The target is an excisionase-family DNA binding domain protein from Actinomycetes, or possibly a single domain of it.

Target sequence: MPRFLTLADVAEILNVNAPQVRALLRSGELRGIQVGGKGMWRVEDVELEAYIQRMYELADERHGSPREG

Starting minibinder, 82 residues: SEHARRFDSLAGQLEAAHARGASDEEFSDLAAMLLVTFRQGRGEMTEEQRDIYRAFREYERTGDPDEAFRLYREAKRRAAAR

Predicted structure:
């Protein structure tokens, strides 16, 4: 079963403040769901992993991953 | 300690936010910051701070700031009785 992380969990894992995580969720950059209709966010662990992977890919593109061809 | 002082500051901000009827987003952001701060300083926290942490853990599960603040006030009363 997927594990759902809270806003506090994500902030702790990414080592950023909760308002920054909320901004990522509102923009859709980090996928999450709201439960209870009051902005109680839950983030599936695989969605956080996917976000982190995309950030690594962006960093690699900025530094120019070697291309052999 | 730095974490214990930051925890107390955030608890005060949550109390003020509740009193002025702050938005759900502001309240949930402050609550999340308090919870993270507690976890970062776990060995440095008092029993009162742990009771307050539990109050906002309950908020995290329910989305109900009034219930969390009821538990918060109860934590304060217990600390004062010691």
């Amino acid at each position: 079963m997927p594990r759902f992380l809270t806003l506090a969990d994500v902030a702790e894992i990414l080592n950023v403040n909760a308002p920054q995580v909320r901004a990522l969720l509102r923009s859709g950059e980090l996928r999450g769901i709201q439960v209870g209709g009051k902005g109680m966010w839950r983030v599936e662990d695989v969605e956080l992993e996917a976000y982190i992977q995309r950030m690594y890919e962006l960093a690699d593109e900025r530094h120019g991953s070697p291309r052999e061809g | 300690s730095e974490h214990a002082r930051r925890f107390d500051s955030l608890a005060g901000q949550l109390e003020a936010a509740h009193a002025r009827g702050a938005s759900d987003e502001e309240f949930s952001d402050l609550a999340a910051m308090l919870l993270v701060t507690f976890r970062q300083g776990r060995g440095e926290m008092t029993e009162e701070q742990r009771d307050i942490y539990r109050a906002f853990r309950e908020y995290e599960r329910t989305g109900d700031p009034d219930e969390a603040f009821r538990l918060y006030r109860e934590a304060k009363r217990r600390a004062a009785a010691r």

The site on the target combined a nonpolar helical patch (L7, A8, A18 and P19) with acidic D9 and E12, basic R22 and R26, and loop and strand residues T6 and K38 through R42. The binder met it with helix 2 and part of helix 3. All structures and binding effects described here were computed, and none was measured experimentally. Each variant was built on the current lead, initially the starting design, and compared with it.

## Variant 1: E25K and Y59F

With E25K and Y59F, the design was predicted to bind far worse. In helix 2, E25 had rested against target R22 and formed a salt bridge with R26, while Y59 in helix 3 touched target M40. No reliable bound arrangement emerged. Lysine facing these arginines probably brought repulsion, though the mutations were not separated.

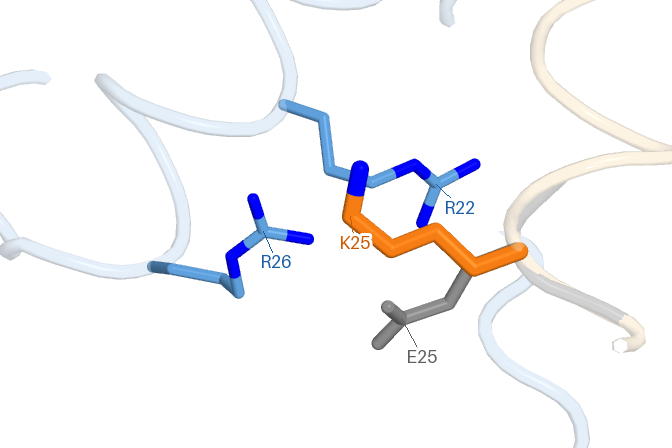
E25K overlaid on the earlier pose near target R22 and R26, with the old side chain gray, the new one orange and target residues blue. In every panel, a dashed line is a polar contact in that particular model; only those that persist from model to model count as bonds in the text.

## Variant 2: A32L and R39Y

The predicted effect of A32L with R39Y, both in helix 2, was strongly negative, and the binder's placement became uncertain. A32 had sat against target L7 and A8, and R39 had paired with target D9 and E12. Leucine may have crowded a close fit, and neutral tyrosine could not supply arginine's salt bridges.

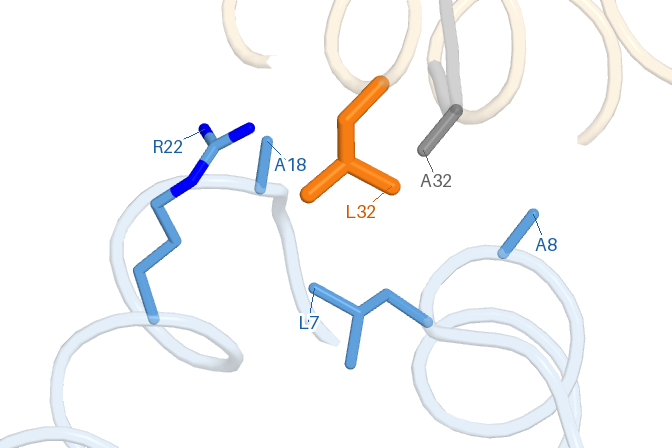
A32L with target L7, A8, A18 and R22.

## Variant 3: L35R and E60Q

Combining L35R and E60Q gave a variant predicted to bind much more weakly. L35 in helix 2 had covered target A8, while E60 in helix 3 hydrogen-bonded to target T6 and, through its backbone, to R42. The new contacts could not be assigned reliably. A charge on a nonpolar surface and a weaker hydrogen bond from neutral glutamine were both plausible costs.

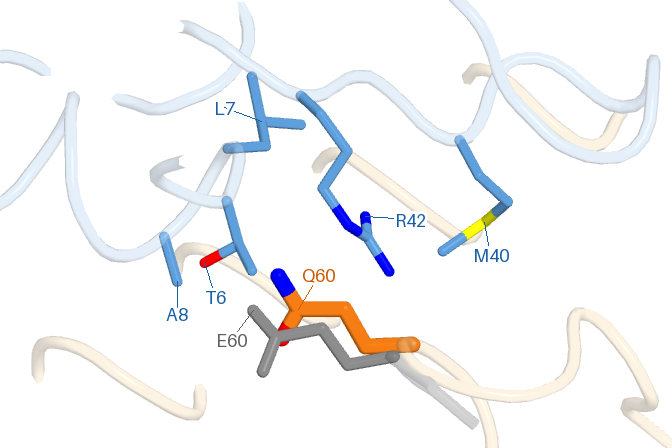
E60Q overlaid on the earlier pose, with target T6, L7, A8, M40 and R42.

## Variant 4: S28Q

S28Q was predicted to bind better, and this variant became the current lead. The serine in helix 2 had hydrogen-bonded to target R22. Glutamine instead bonded to the backbone of target K38 and lay against M40, suggesting that its longer side chain usefully reached the loop and strand. Elsewhere, binder D24 exchanged packing against target K38 for a salt bridge, and binder E60 gained a hydrogen bond to the backbone of target A8.

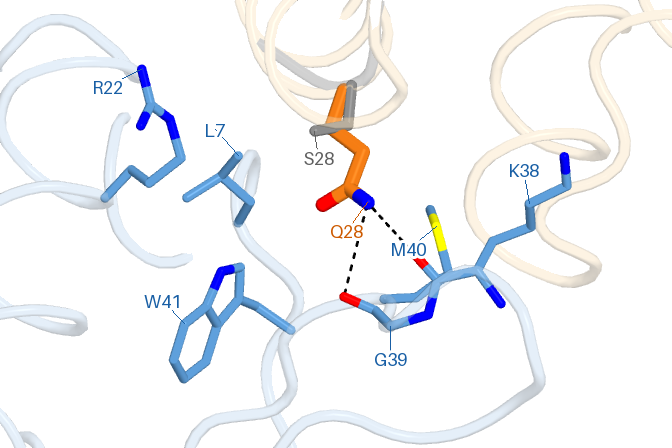
S28Q with target L7, R22, K38, G39, M40 and W41.

## Variant 5: Q28R and Y59M

Q28R together with Y59M had a large negative predicted effect and left no trustworthy model of the complex. Both original residues had touched target M40, and Q28 had also bonded to the target backbone. Arginine may have been too long or too positive beside target K38, while methionine removed an aromatic packing surface.

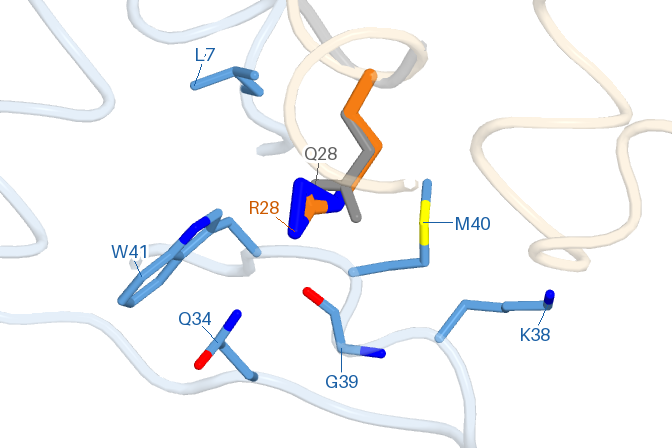
Q28R overlaid on the earlier pose, with target L7, Q34, K38, G39, M40 and W41.

## Variant 6: D24Y and D29E

The variant carrying D24Y and D29E was predicted to bind far more weakly, with no dependable position on the target. Both helix 2 aspartates had formed salt bridges, D24 with target K38 and D29 with target R22. D29 had also nestled against target A18 and P19. Tyrosine removed a complementary charge, and glutamate may have been too long for its space.

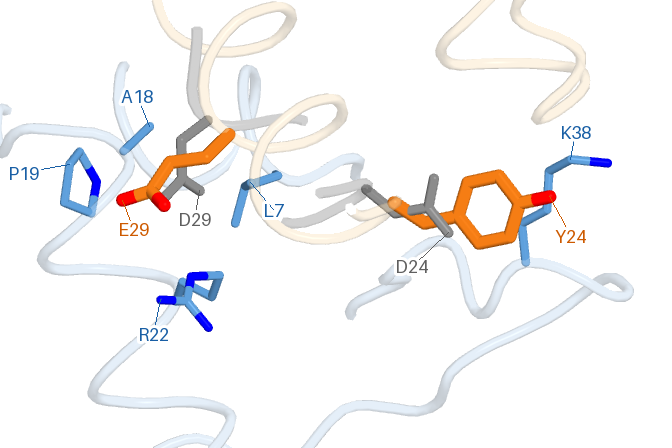
D29E and D24Y with target L7, A18, P19, R22 and K38.

## Variant 7: D29F and A32L

For D29F with A32L, the predicted effect was sharply negative. The bound geometry was unresolved, so only the old contacts offered clues. Phenylalanine could not replace the salt bridge to target R22, and both mutations added bulk where short side chains had met target L7, A8, A18 and P19.

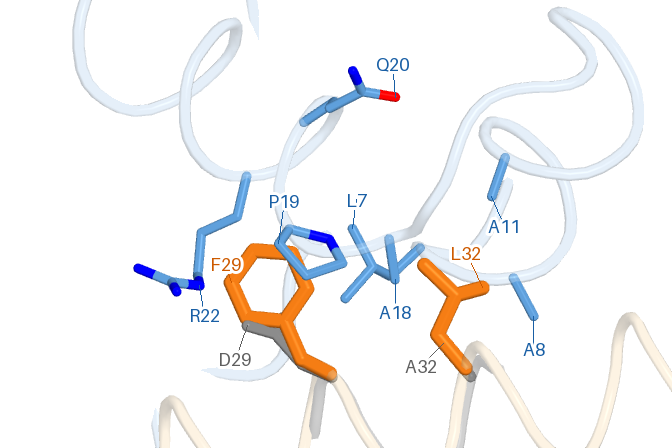
D29F and A32L overlaid on the earlier pose, with target L7, A8, A11, A18, P19, Q20 and R22.

## Variant 8: D29S

D29S alone was predicted to bind far worse, and the binder could not be placed with confidence. Serine is small, so crowding was an unlikely cause. The result pointed to the aspartate itself, probably its charge pairing with target R22 together with its fit against A18 and P19.

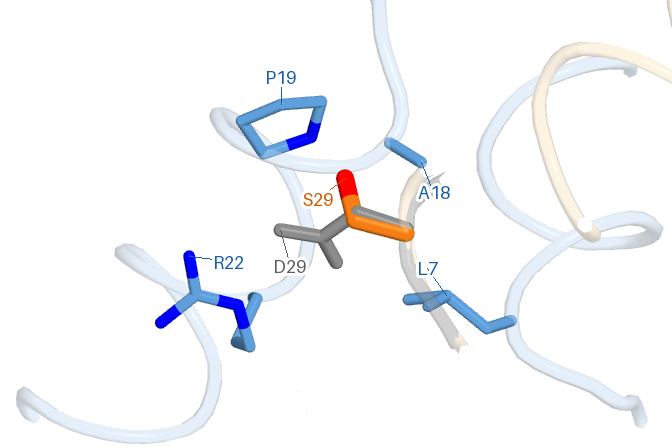
D29S overlaid on the earlier pose, with target L7, A18, P19 and R22.

## Variant 9: D29E and A32V

Much weaker binding was predicted for D29E paired with A32V. Although the mutations preserved the charge facing target R22 and the nonpolar character facing target L7 and A8, no convincing complex resulted. Both enlarged a side chain, which suggested that helix 2 had little spare room at one or both positions.

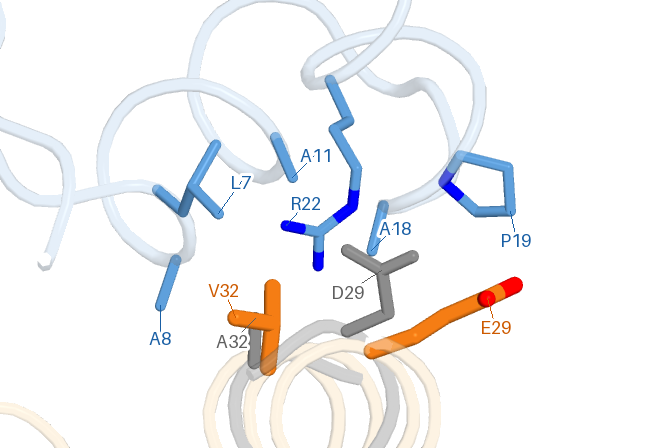
D29E and A32V with target L7, A8, A11, A18, P19 and R22.

## Variant 10: V36L and E60K

V36L and E60K together were predicted to bind much worse, with the docking left in doubt. V36 in helix 2 had touched target A8 and E12, and E60 had hydrogen-bonded to target T6 and the A8 backbone. Lysine's charged side chain cannot accept such bonds, a likely cost, although the larger leucine may also have contributed.

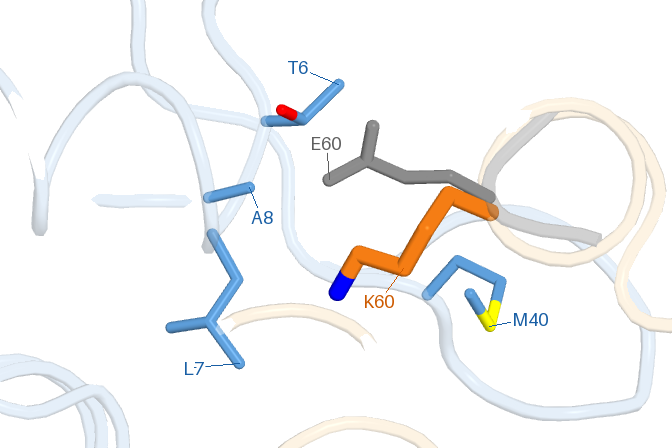
E60K overlaid on the earlier pose, with target T6, L7, A8 and M40.

## Variant 11: A16R and F69M

The predicted effect of A16R with F69M was positive, and both joined S28Q in the current lead. Neither position 16 in helix 1 nor position 69 in helix 4 made a persistent target contact, before or after. The contacts therefore did not explain the gain, though an effect on the binder's own fold was possible.

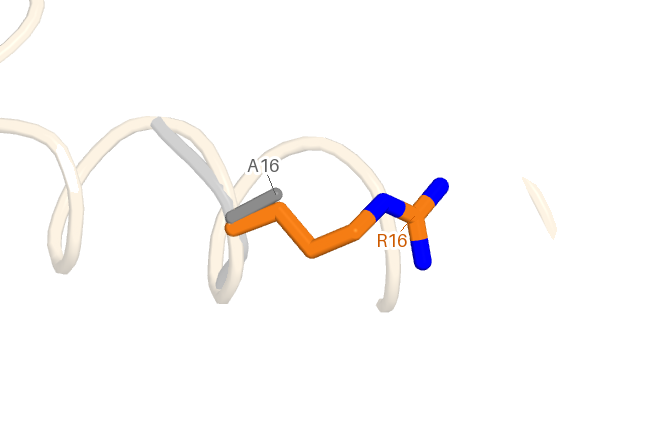
A16R, with no target residue near enough to be drawn.

## Variant 12: Y59F and E60W

With Y59F and E60W, the binder was predicted to bind far more weakly. F59 still touched target M40. W60 kept the backbone hydrogen bond to target R42 and spread across T6, L7 and M40, but lost the hydrogen bond to T6. Binder A32 also lost contact with target L7, and binder V36 with target A8. The large ring may have gained its packing at the expense of helix 2.

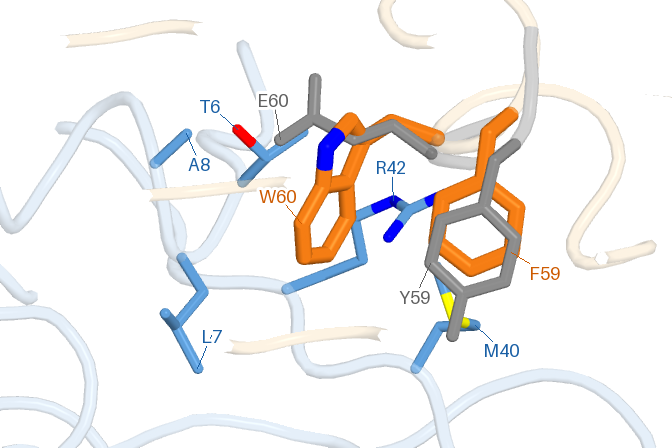
E60W and Y59F with target T6, L7, A8, M40 and R42.

## Variant 13: D29E and E60D

D29E plus E60D had a strongly negative predicted effect. E29 retained the salt bridge to target R22 but no longer touched A18, while D60 kept the same kinds of contact as E60. Binder Q28 exchanged the hydrogen bonds it made in the current lead, to target R22 and the K38 backbone, for one to the W41 backbone. Binder E25 gained a salt bridge to target R22. With charges unchanged, side-chain length seemed to matter, but the contacts did not account for so large a loss.

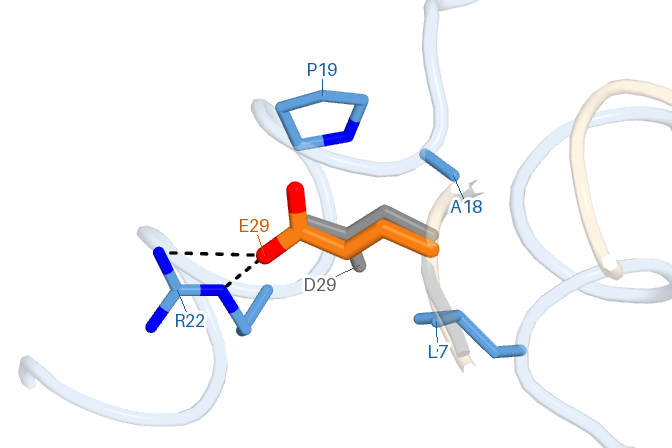
D29E with target L7, A18, P19 and R22.

## Variant 14: Q49H and A68G

The variant with Q49H and A68G was predicted to bind more tightly, and both mutations were carried into the current lead. Position 49 in helix 3 and position 68 in helix 4 had no lasting target contact in either form. Binder Q28, however, gained packing against target L7 and a hydrogen bond to the W41 backbone, giving up those to R22 and the K38 backbone. Binder P65 came against target K38. The mutations may have adjusted how the helices sat, but a similar hydrogen-bond exchange had occurred in variant 13, so that alone was no explanation.

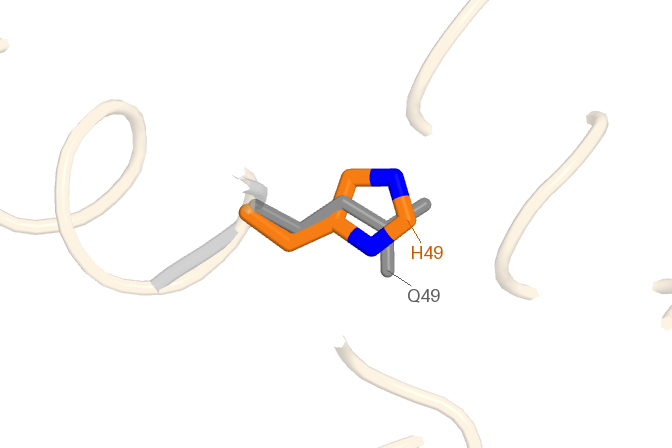
Q49H, with no target residue close enough to be shown.

## Variant 15: Q28R and D29E

Q28R combined with D29E was predicted to bind far worse and yielded no reliable binding mode. Q28 had fitted against target L7 and M40 while bonding to the backbone of G39 and W41. Next to it, binder D29 had paired with target R22. Lengthening both neighbors probably disturbed this fit, and the new arginine added positive charge near a basic surface.

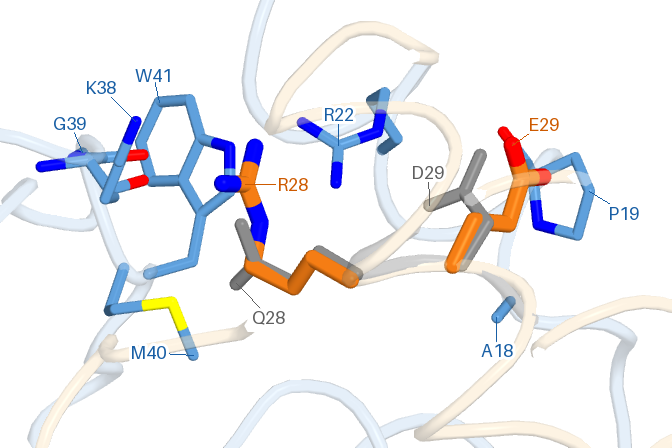
Q28R and D29E overlaid on the earlier pose, with target A18, P19, R22, K38, G39, M40 and W41.

## Variant 16: E60V

On its own, E60V had a negative predicted effect. Valine preserved the packing against target T6 and the backbone hydrogen bond to target R42, but could not hydrogen-bond to T6 through its side chain. That missing bond was the likely cost, and the surviving contacts may have limited the damage.

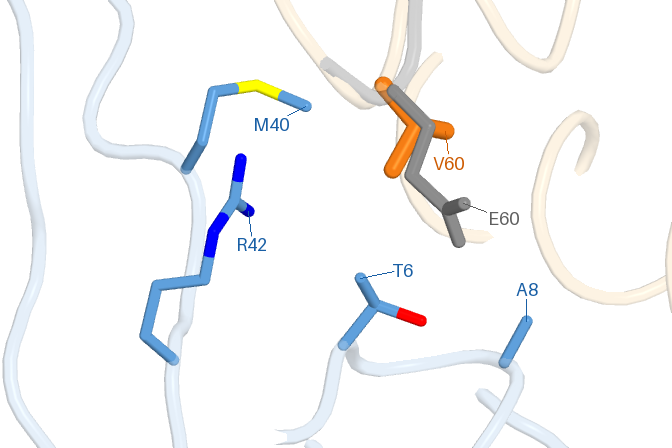
E60V with target T6, A8, M40 and R42.

## Variant 17: D29Y and A32F

After D29Y and A32F, the design was predicted to bind much more weakly, and its orientation on the target was unclear. Aromatic rings replaced short side chains that had lain against target L7, A8, A18 and P19, and the acid facing target R22 was gone. Crowding and lost charge pairing were both reasonable explanations.

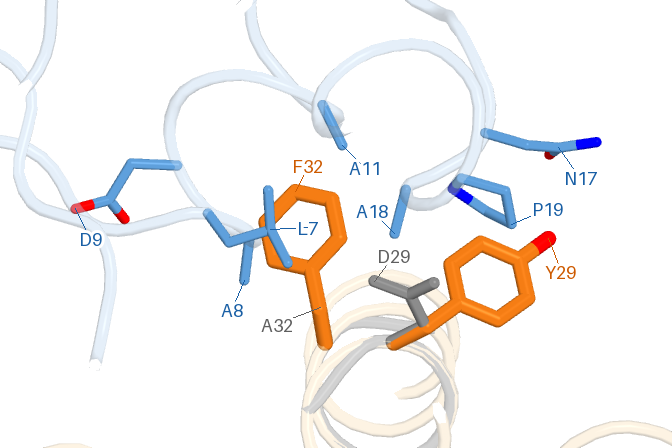
A32F and D29Y overlaid on the earlier pose, with target L7, A8, D9, A11, N17, A18 and P19.

## Variant 18: E25G and V36I

The predicted effect of E25G with V36I was roughly neutral, so the current lead was retained. G25 kept the backbone hydrogen bond to target R22 but lost the packing there and the salt bridge to R26. I36 touched target A8 but no longer E12. Binder D29 also lost its packing against target A18, as did binder R39 against target E12. These contacts appeared dispensable, unless one mutation compensated for the other.

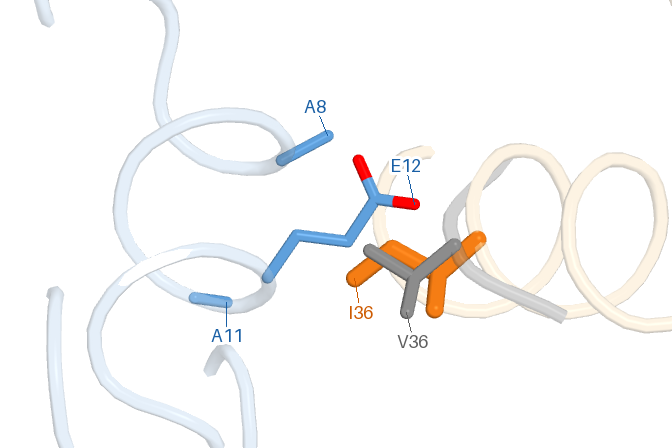
V36I with target A8, A11 and E12.

## Variant 19: Q28Y and L35D

Far worse binding was predicted for Q28Y with L35D. Y28 lay against target L7, G39, M40 and W41 and hydrogen-bonded to R42 and the W41 backbone, but lost the bond to G39. D35 still touched target A8. New salt bridges joined binder E25 to target R22 and binder R42 to target E12, and binder R39 reached target A8. Meanwhile, binder D24 lost its salt bridge to target K38, and binder D29 left target A18 and P19. The ring may have shifted helix 2, and an acid against nonpolar target A8 was probably costly.

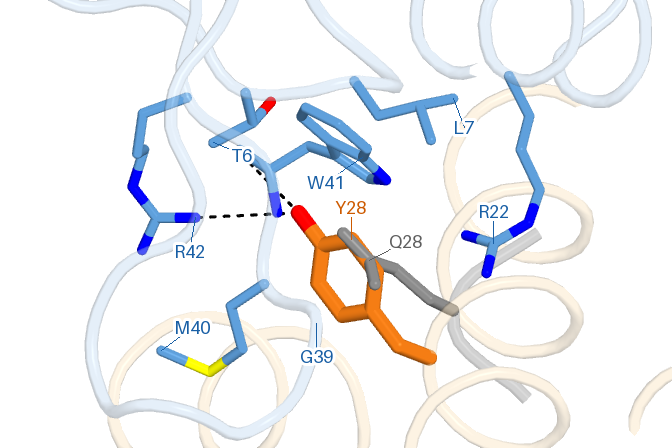
Q28Y with target T6, L7, R22, G39, M40, W41 and R42.

## The final design

The best design was variant 14, which carried A16R, S28Q, Q49H, A68G and F69M. It was predicted to bind far better than the starting design, with a confidently modelled interface.

Final sequence: SEHARRFDSLAGQLERAHARGASDEEFQDLAAMLLVTFRQGRGEMTEEHRDIYRAFREYERTGDPDEGMRLYREAKRRAAAR

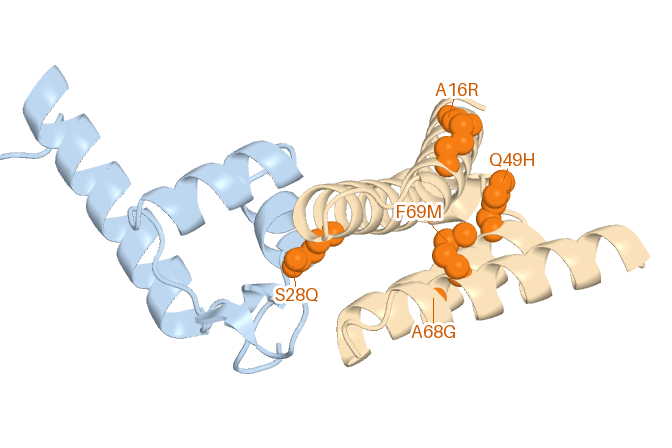
The whole final complex, with the target pale blue, the binder pale orange and side chains that differ from the start as orange spheres.

## What this target wants from a binder

The predictions favored a closely seated helix 2 with complementary charges along it. Single mutations gave the clearest evidence: glutamine at binder position 28 to reach the target backbone around M40, aspartate at 29 to meet target R22, and, on helix 3, glutamate at 60 to hydrogen-bond to target T6. The other retained mutations lay outside the interface and helped as pairs, for unclear reasons.

Paired mutations gave less direct support for a small A32 against target L7 and A8, nonpolar L35 and V36 over target A8, and Y59 against target M40. The favored design also set binder D24 opposite target K38 and binder R39 opposite target D9 and E12. The salt bridge from binder E25 to target R26 seemed less important.

The predictions disfavored variants that added bulk at binder positions 29 or 32, placed arginine or tyrosine at 28, charged position 35, or put lysine at 25 or 60. Every variant replacing D29 or E60 fared worse, even when the charge was kept. Overall, they favored side chains of the fitting length and polarity over larger ones that simply touched more of the target.